# Substitutions in a minibinder for tRNA (guanine-N(1)-)-methyltransferase

The starting design is a 79-residue minibinder that lays its third strand along a strand of its target, a tRNA (guanine-N(1)-)-methyltransferase from FCB group bacteria. Its second strand and its helix rest against the target helices on either side. Every structure and outcome here is a computational prediction, judged at the interface, rather than a measurement.

Target sequence: MRIDILTAFPGVFAGPFGESIVGRACRRDLVDVFVHDLRAFTTDRHKTVDDYAYGGSPGMVLKAEPVFRGVRHLRRQVDASSRASRADQADQVDTSSRTDRSRTVLLSAGGRPFVQDTARSFAELDQLVLICGHYKGVDERVATGLGAEEYSVGDFVVTGGEIPAMMIADAVIRLLPGVLGEMASAVTDSHYEGLLGNAVYTRPENYQEWRVPEVLLSGHHGRIERWERQDALKKTYQHRPELLETVELTGEDLTYLRTLQRNENG

Starting binder: MKEKVTDASVTAKVLKEDEFVFLQVTVRIKFGDDTFPFTLRLAVNEEIDIEEIENLDEYVEYGLKLGNEILERMLKALE

Predicted starting complex, target first:
């Protein structure tokens, strides 16, 4: 898999993003990350990536042409690689005509929510192209003409798509086989099975008279697993109850949830 | 997994892909057989032809300096 990031501010990625990725460097060649300066794809002498908006609104807008040229270039690099692989497999023609091996994403506050299922689907790609918006925004033709899929990492506005791109890259990379050691850890994280994650505790057993739940100290793995499930249900009921409408619930789960509802109505 | 670093390298090169010319800077850190490369592709001047570049060495030197700064930060984070 490769991740290609298009940005007007490549230097942002050289510091904190590079350091956070180092913790995953212990994995064998699982992902290649490239940060591309949008100025390399300009056509003018001054390497202009932004301009004033039509209609006289204040602020600058990221130009469409550098983005289009960059994305098309990056897709051609992967397509060339795919054609070489097909030449070695004579009976596999035309499966690469599907767009599901390479996806192009524009980071915008107005996009679809980036959620754990999105990260899982992105982790299956050959290429993920991340376009970092900046300034007042990005020329609308990047979405409508290039077919970039718009994603948001939250209902808030940041100065640019660079931080959201780092968030998406991190969330996807950690799901790649071998990056975190065991896939079981990734499966039990918050939002993975449609529930919020259960509470976790570490030493000391007693902190300022706040004690670790006795069941977690018991060594009874079946009882611990049941407690963890019930705590996840409780947290989901309290903070994100809408998630319970789509998750698969057992009879035991429903019985427990009824006790929470009864206690709340008390 | 806090394995010992077995190799670390920085490469910088000017390259052409399609009609575009890049200064590519790659930082690689190895833990045994495992590698995680970090690559920047920076714009160079629009008038550069790789075969006609008089200052190619200056671009490569700049890329190596940048890559070494990144590598030093990554190595400190592993301590």
């Amino acid at each position: 898999m490769r991740i290609d990031i298009l940005t007007a501010f490549p230097g942002v990625f050289a510091g904190p993003f590079g350091e956070s990725i180092v913790g995953r460097a212990c994995r064998r060649d699982l992902v290649d990350v490239f940060v591309h300066d949008l100025r390399a794809f300009t056509t003018d002498r001054h390497k202009t990536v932004d301009d004033y908006a039509y209609g006289g609104s204040p602020g600058m807008v990221l130009k469409a042409e550098p983005v289009f040229r960059g994305v098309r270039h990056l897709r051609r690099q992967v397509d060339a690689s795919s054609r070489a692989s097909r030449a070695d497999q004579a009976d596999q023609v035309d499966t690469s005509s599907r767009t599901d091996r390479s996806r192009t994403v524009l980071l915008s506050a107005g996009g679809r929510p980036f959620v754990q299922d999105t990260a899982r689907s992105f982790a299956e790609l050959d290429q993920l192209v991340l376009i970092c918006g900046h300034y007042k925004g990005v020329d609308e033709r990047v979405a409508t003409g290039l077919g970039a899929e718009e994603y948001s990492v939250g209902d808030f506005v940041v100065t640019g798509g660079e931080i959201p791109a780092m968030m998406i890259a991190d969330a996807v990379i950690r799901l790649l086989p071998g990056v975190l050691g065991e896939m079981a850890s990734a499966v039990t994280d918050s939002h993975y099975e449609g529930l919020l994650g259960n509470a976790v505790y570490t030493r000391p057993e007693n902190y300022q008279e706040w004690r670790v739940p006795e069941v977690l100290l018991s060594g009874h793995h079946g009882r611990i697993e049941r407690w963890e499930r019930q705590d996840a249900l409780k947290k989901t009921y309290q903070h994100r109850p809408e998630l319970l409408e789509t998750v698969e619930l057992t009879g035991e789960d429903l019985t427990y949830l009824r006790t929470l509802q009864r206690n709340e109505n008390g | 997994m806090k394995e010992k670093v077995t190799d670390a390298s920085v490469t910088a090169k000017v390259l052409k892909e399609d009609e575009f010319v890049f200064l590519q800077v790659t930082v690689r850190i190895k833990f045994g057989d495992d590698t995680f490369p970090f690559t920047l592709r920076l714009a160079v001047n629009e008038e550069i032809d790789i075969e006609e570049i008089e200052n190619l060495d200056e671009y490569v030197e700049y890329g190596l300096k940048l890559g070494n700064e990144i590598l030093e930060r990554m190595l400190k984070a592993l301590e």

Backbone hydrogen bonds join the binder to target Val33, Val35 and Asp37. Each variant is built on and compared with the reference, meaning the best design so far, and substitutions always refer to the binder.

1. Phe36Leu scores below the starting design. The third-strand phenylalanine packs against target Ile21, Ala25 and Val31, and with leucine the complex cannot be placed reliably. The smaller side chain may underfill this hydrophobic patch.

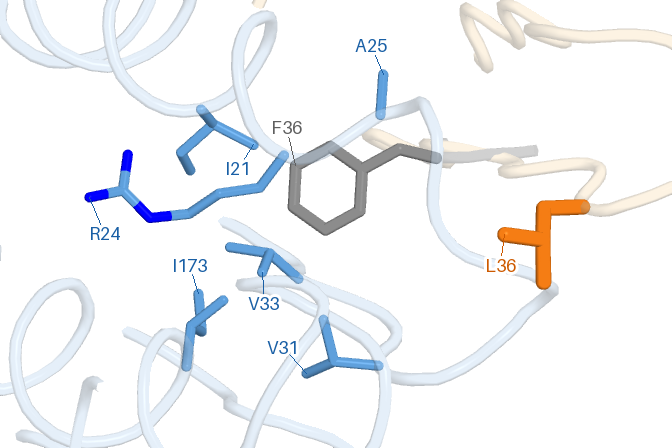
Phe36Leu overlaid on the reference pose near target Ile21, Ala25 and Val31, with the old side chain gray, the new one orange and target residues blue. Each close-up shows one of several predicted models, with close polar atoms joined by dashes; the text follows the consensus of the predictions, so the two can differ.

2. Phe20Leu + Asp34Gly + Ala43Thr + Glu46Ala ranks far worse. In the reference, Phe20 lies against target Phe41, Arg69 and His73, Ala43 sits by target Arg39 and Ala40, and Asp34 and Glu46 form salt bridges with target Arg28 and Lys47, respectively. No dependable pose emerges, and no single substitution can be blamed.

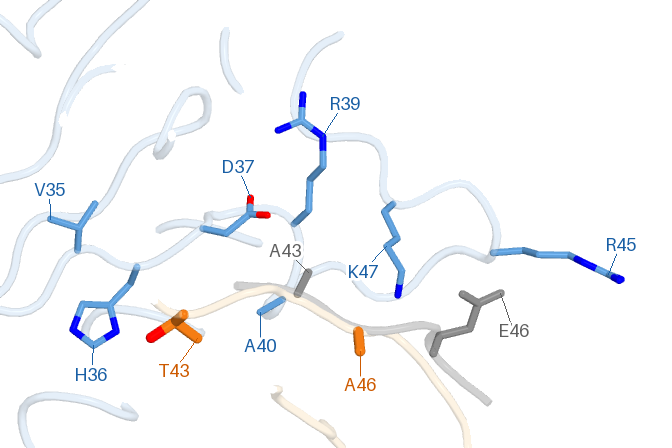
Ala43Thr and Glu46Ala overlaid on the reference pose near target Asp37, Arg39, Ala40 and Lys47.

3. Leu40Val is predicted to be harmless, scoring about level with the reference, which stays. Either side chain packs on target Val35, so a shorter hydrophobic group seems adequate here. Elsewhere, binder Glu19 gains a salt bridge to target Arg69, while binder Arg41 loses its packing on target His36.

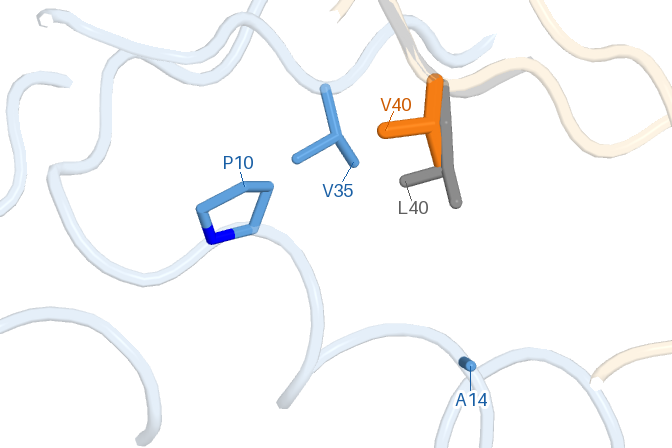
Leu40Val beside target Pro10, Ala14 and Val35.

4. Phe22Leu is expected to be a much weaker binder. The second-strand ring rests on target Ala40, Phe41 and His73, and without it the docking becomes uncertain. Leucine probably cannot replace a broad, flat face among these aromatic neighbors.

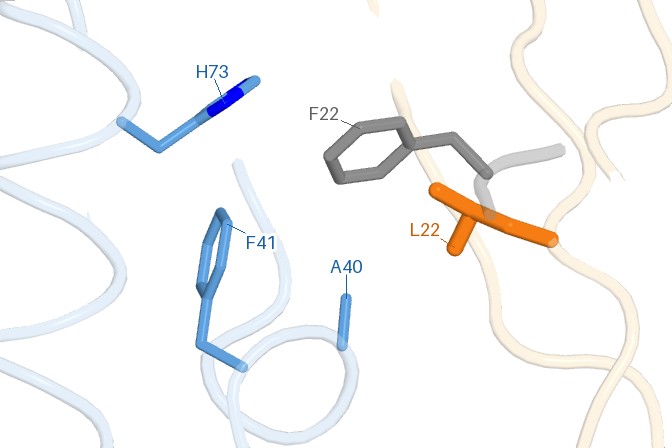
Phe22Leu overlaid on the reference pose by target Ala40, Phe41 and His73.

5. Phe31Tyr leaves the ranking essentially unchanged and is not kept. This second-strand phenylalanine only grazes target Ala25 and Cys26, and tyrosine makes no lasting contact, so there appears to be little at stake.

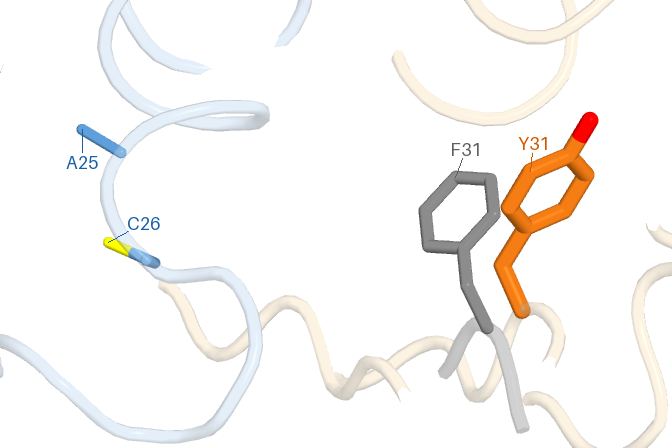
Phe31Tyr near target Ala25 and Cys26.

6. Asp18Glu scores above the reference and replaces it. Both acids, in the loop before the second strand, hydrogen-bond to and pack on target His73 and form a salt bridge with target Arg76. The longer glutamate may reach these partners more comfortably. Binder Glu19 also pairs with target Arg69, though that bridge appeared with Leu40Val without an overall gain.

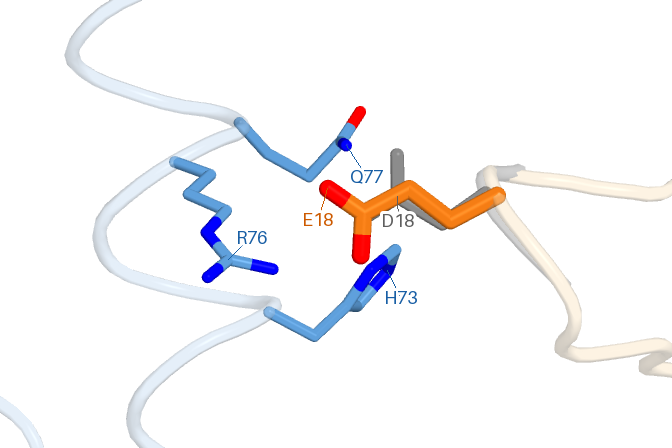
Asp18Glu with target His73, Arg76 and Gln77.

7. Val21Ile is expected to hurt. This second-strand valine only brushes target Ala40, yet isoleucine leaves the binder's placement in doubt. The contacts do not explain why.

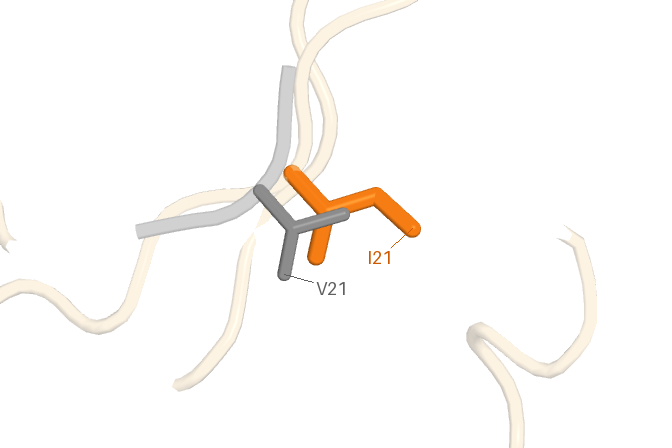
Val21Ile, with no target residue close enough to be drawn.

8. Glu19Arg scores far below the reference. The loop glutamate pairs with target Arg69, and the arginine variant has no trustworthy pose. A likely reason is that reversing the charge turns attraction into repulsion.

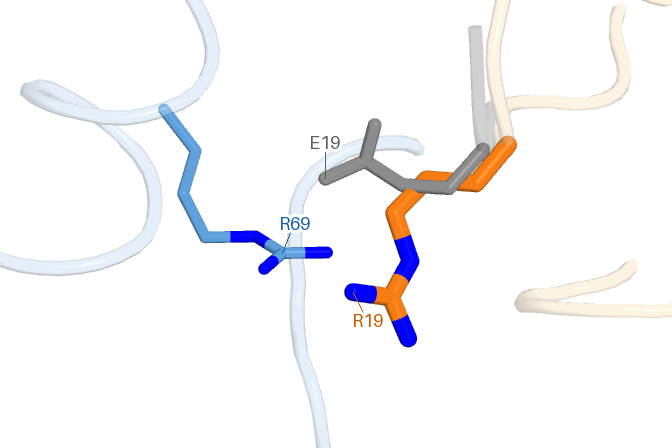
Glu19Arg beside target Arg69.

9. Asp34Gly, this time alone, ranks better and is carried forward. In the current reference, this third-strand aspartate packs on target Cys26 and Arg27 but no longer bridges to target Arg28. Glycine only skims target Arg27, Arg28 and Asp29. Meanwhile, binder Glu3 gains a salt bridge to target Arg27 and binder Phe31 settles on target Cys26, although binder Ile29 leaves target Val22. Glycine's small size and flexibility may let the surrounding residues fit better.

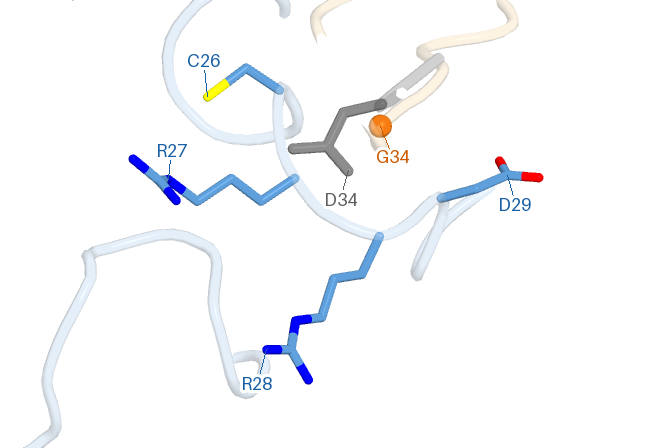
Asp34Gly next to target Cys26, Arg27, Arg28 and Asp29.

10. Met74Phe makes little predicted difference, so methionine stays. From the binder's helix, both side chains cover target Gly18 and Val22, and the ring also reaches target Glu19. Some packing is gained elsewhere, but binder Glu3 loses its salt bridge and binder Arg73 loses contact with target Glu19. These shifts may cancel out.

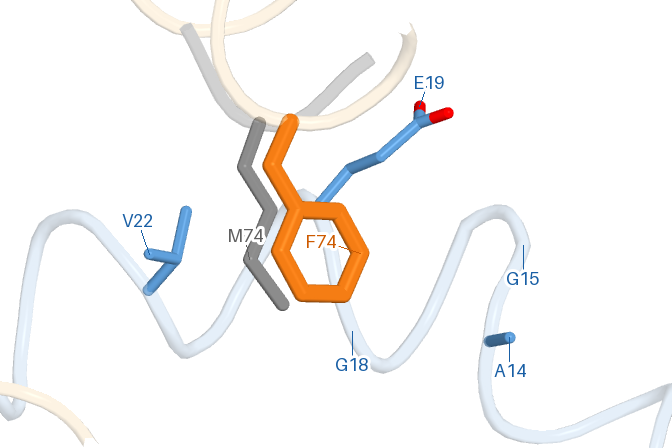
Met74Phe against target Gly18, Glu19 and Val22.

11. Phe38Ser is predicted to be very harmful. From the middle of the third strand, phenylalanine fills a hydrophobic site formed by target Phe13, Phe17, Ile21, Val33 and Val35. The serine variant cannot be docked with confidence, presumably because a small polar group leaves that site empty.

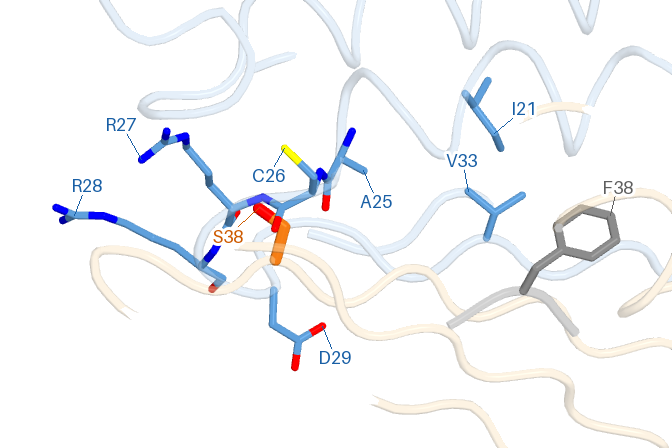
Phe38Ser overlaid on the reference pose, with target residues including Ile21, Ala25 and Val33.

12. Thr35Ala + Pro37Ser + Phe38Tyr + Glu46Ser is expected to be a stronger binder and becomes the reference. Where Thr35 hardly touched target Asp29, Ala35 makes a backbone hydrogen bond with target Val31. Pro37 simply packed on target Asp32, whereas Ser37 hydrogen-bonds to it and pairs with the backbone of target Val31 and Val33. Unlike proline, serine has a backbone NH to offer, which plausibly extends the strand pairing. Tyr38 packs on target Phe17, Gly18 and Val33 and adds a hydrogen bond to the backbone of target Phe13. Position 46 remains in only faint contact with target Lys47, and binder Ile29 and Phe36 gain packing on target Cys26. The credit belongs to the set, since none of the four is tested alone.

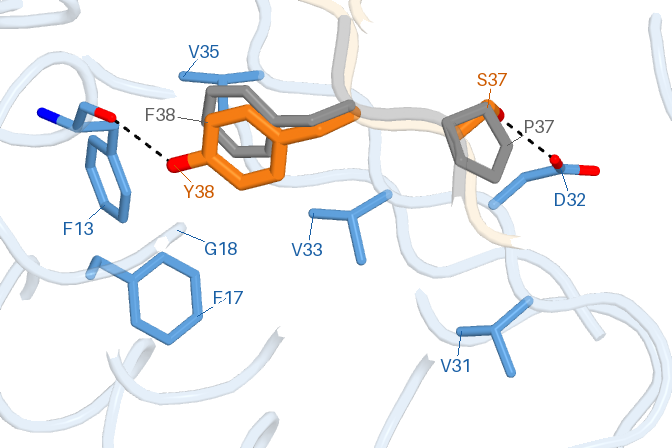
Phe38Tyr and Pro37Ser with target Phe13, Phe17, Val31, Asp32 and Val33.

13. Arg41Tyr ranks worse. Tyrosine keeps the backbone bonds to target Val35 and Asp37 and the packing on target His36, and adds contact with target Phe34. However, binder Ala35 loses its bond to target Val31, and binder Leu40 comes away from target Ala14 and Val35. The ring may be shifting the strand out of its best fit.

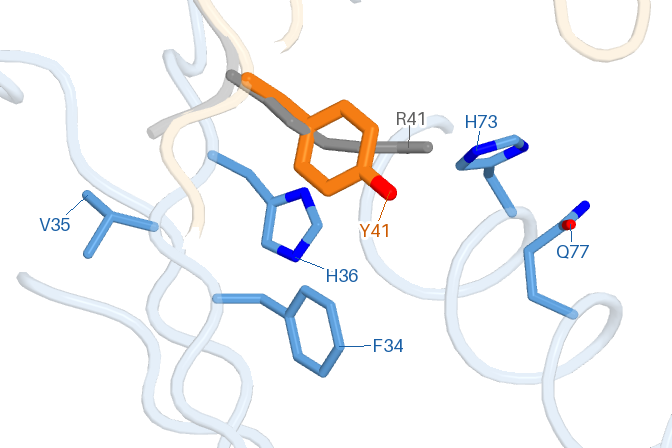
Arg41Tyr beside target Phe34, Val35 and His36.

14. Leu40Tyr scores below the reference. Tyrosine retains leucine's packing on target Phe13, Ala14 and Val35, reaches target Pro10, and hydrogen-bonds to the backbone of target Pro10, Phe13 and Ala14. Yet binder Ile29 and Ala43 lose their packing on target Cys26 and Asp37, respectively. Since valine was tolerated earlier, the problem may be excess bulk.

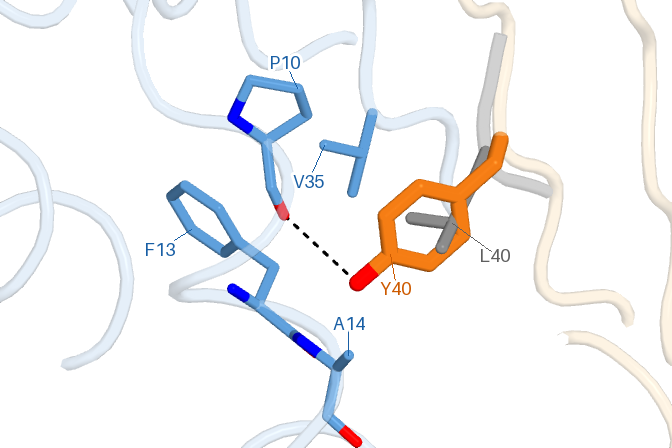
Leu40Tyr among target Pro10, Phe13, Ala14 and Val35.

15. Glu19Gln + Ala35Thr + Leu40Ala + Ala43Ser is expected to hurt badly. Together these remove the charge facing target Arg69, shrink the side chain on target Phe13, Ala14 and Val35, and alter residues that hydrogen-bond to target Val31 and Asp37. The resulting pose is too uncertain to read, and the effects cannot be separated.

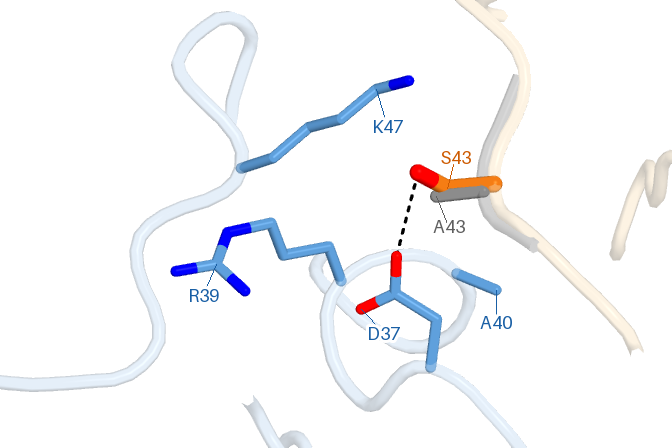
Ala43Ser near target Asp37, Arg39, Ala40 and Lys47.

16. Ala43Trp ranks far worse. At the end of the third strand, alanine nestles against target Asp37, Arg39 and Ala40, with its backbone hydrogen-bonded to Asp37. Tryptophan keeps the Arg39 and Ala40 contacts and reaches target Lys47, but gives up that bond. Binder Glu18 also loses packing on target His73, as do binder Ile29 and Phe36 on target Cys26, suggesting that the large ring pries the interface apart.

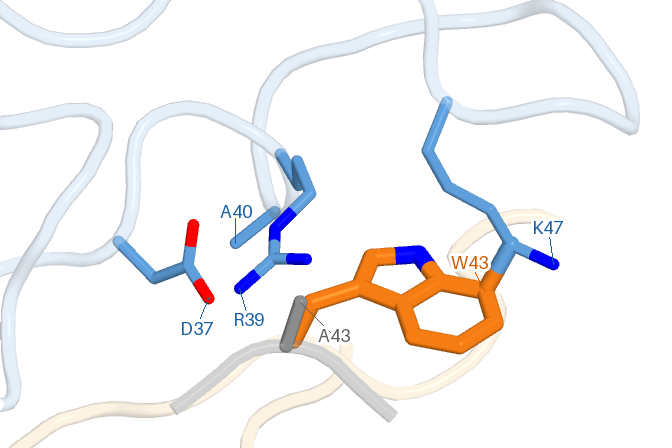
Ala43Trp with target Asp37, Arg39, Ala40 and Lys47.

17. Val21Leu + Ile29Phe + Gly34Tyr + Tyr38Ser is predicted to be strongly harmful. Leu21, like valine, scarcely meets target Ala40, while Phe29 loses isoleucine's contact with target Cys26. Tyr34 adds packing on target Ala25 and Arg27, but Ser38 retains none of tyrosine's contacts. Binder Ala35 loses its bond to target Val31, and binder Arg41 approaches the like-charged target Arg2. The earlier Phe38Ser result makes serine a likely contributor, though it is not isolated here.

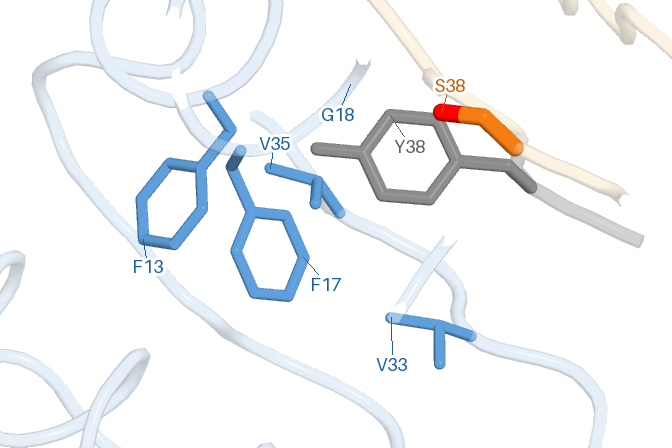
Tyr38Ser near target Phe13, Phe17, Gly18, Val33 and Val35.

The best design is variant 12, which carries Asp18Glu + Asp34Gly + Thr35Ala + Pro37Ser + Phe38Tyr + Glu46Ser. It ranks far better than the start, and its interface is predicted with confidence.

Final binder: MKEKVTDASVTAKVLKEEEFVFLQVTVRIKFGDGAFSYTLRLAVNSEIDIEEIENLDEYVEYGLKLGNEILERMLKALE

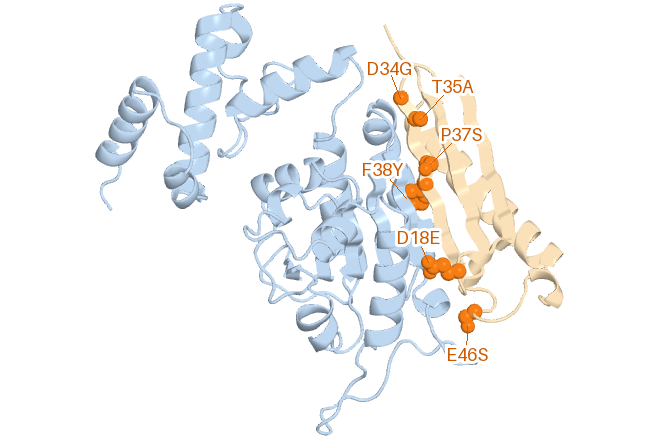
The final complex, with the target pale blue, the binder pale orange and side chains that differ from the start as orange spheres.

For this target, the predictions favor a binder strand that pairs with the target from Val31 to Asp37, using binder positions 35, 37, 39, 41 and 43. The best design has serine rather than proline at 37 and glycine at 34, just ahead of the pairing.

They also favor aromatic side chains on the flanking hydrophobic surfaces: binder Phe36 by target Ile21, Ala25 and Val31, binder Tyr38 by target Phe17 and Val33, and binder Phe22 on target Ala40 and Phe41. Binder Phe20 packs beside Phe22 but is never changed alone. Glutamates at binder positions 18 and 19 suit target His73, Arg76 and Arg69, and either methionine or phenylalanine at binder position 74 covers target Val22.

The changes predicted to be worth avoiding are shrinking the rings at binder positions 22, 36 and 38, placing a positive charge at 19, and enlarging Val21. Large rings also fare poorly at 40, 41 and 43, where the models prefer a moderate aliphatic side chain, arginine and alanine, respectively. Extra local contacts there come at the expense of contacts elsewhere along the interface.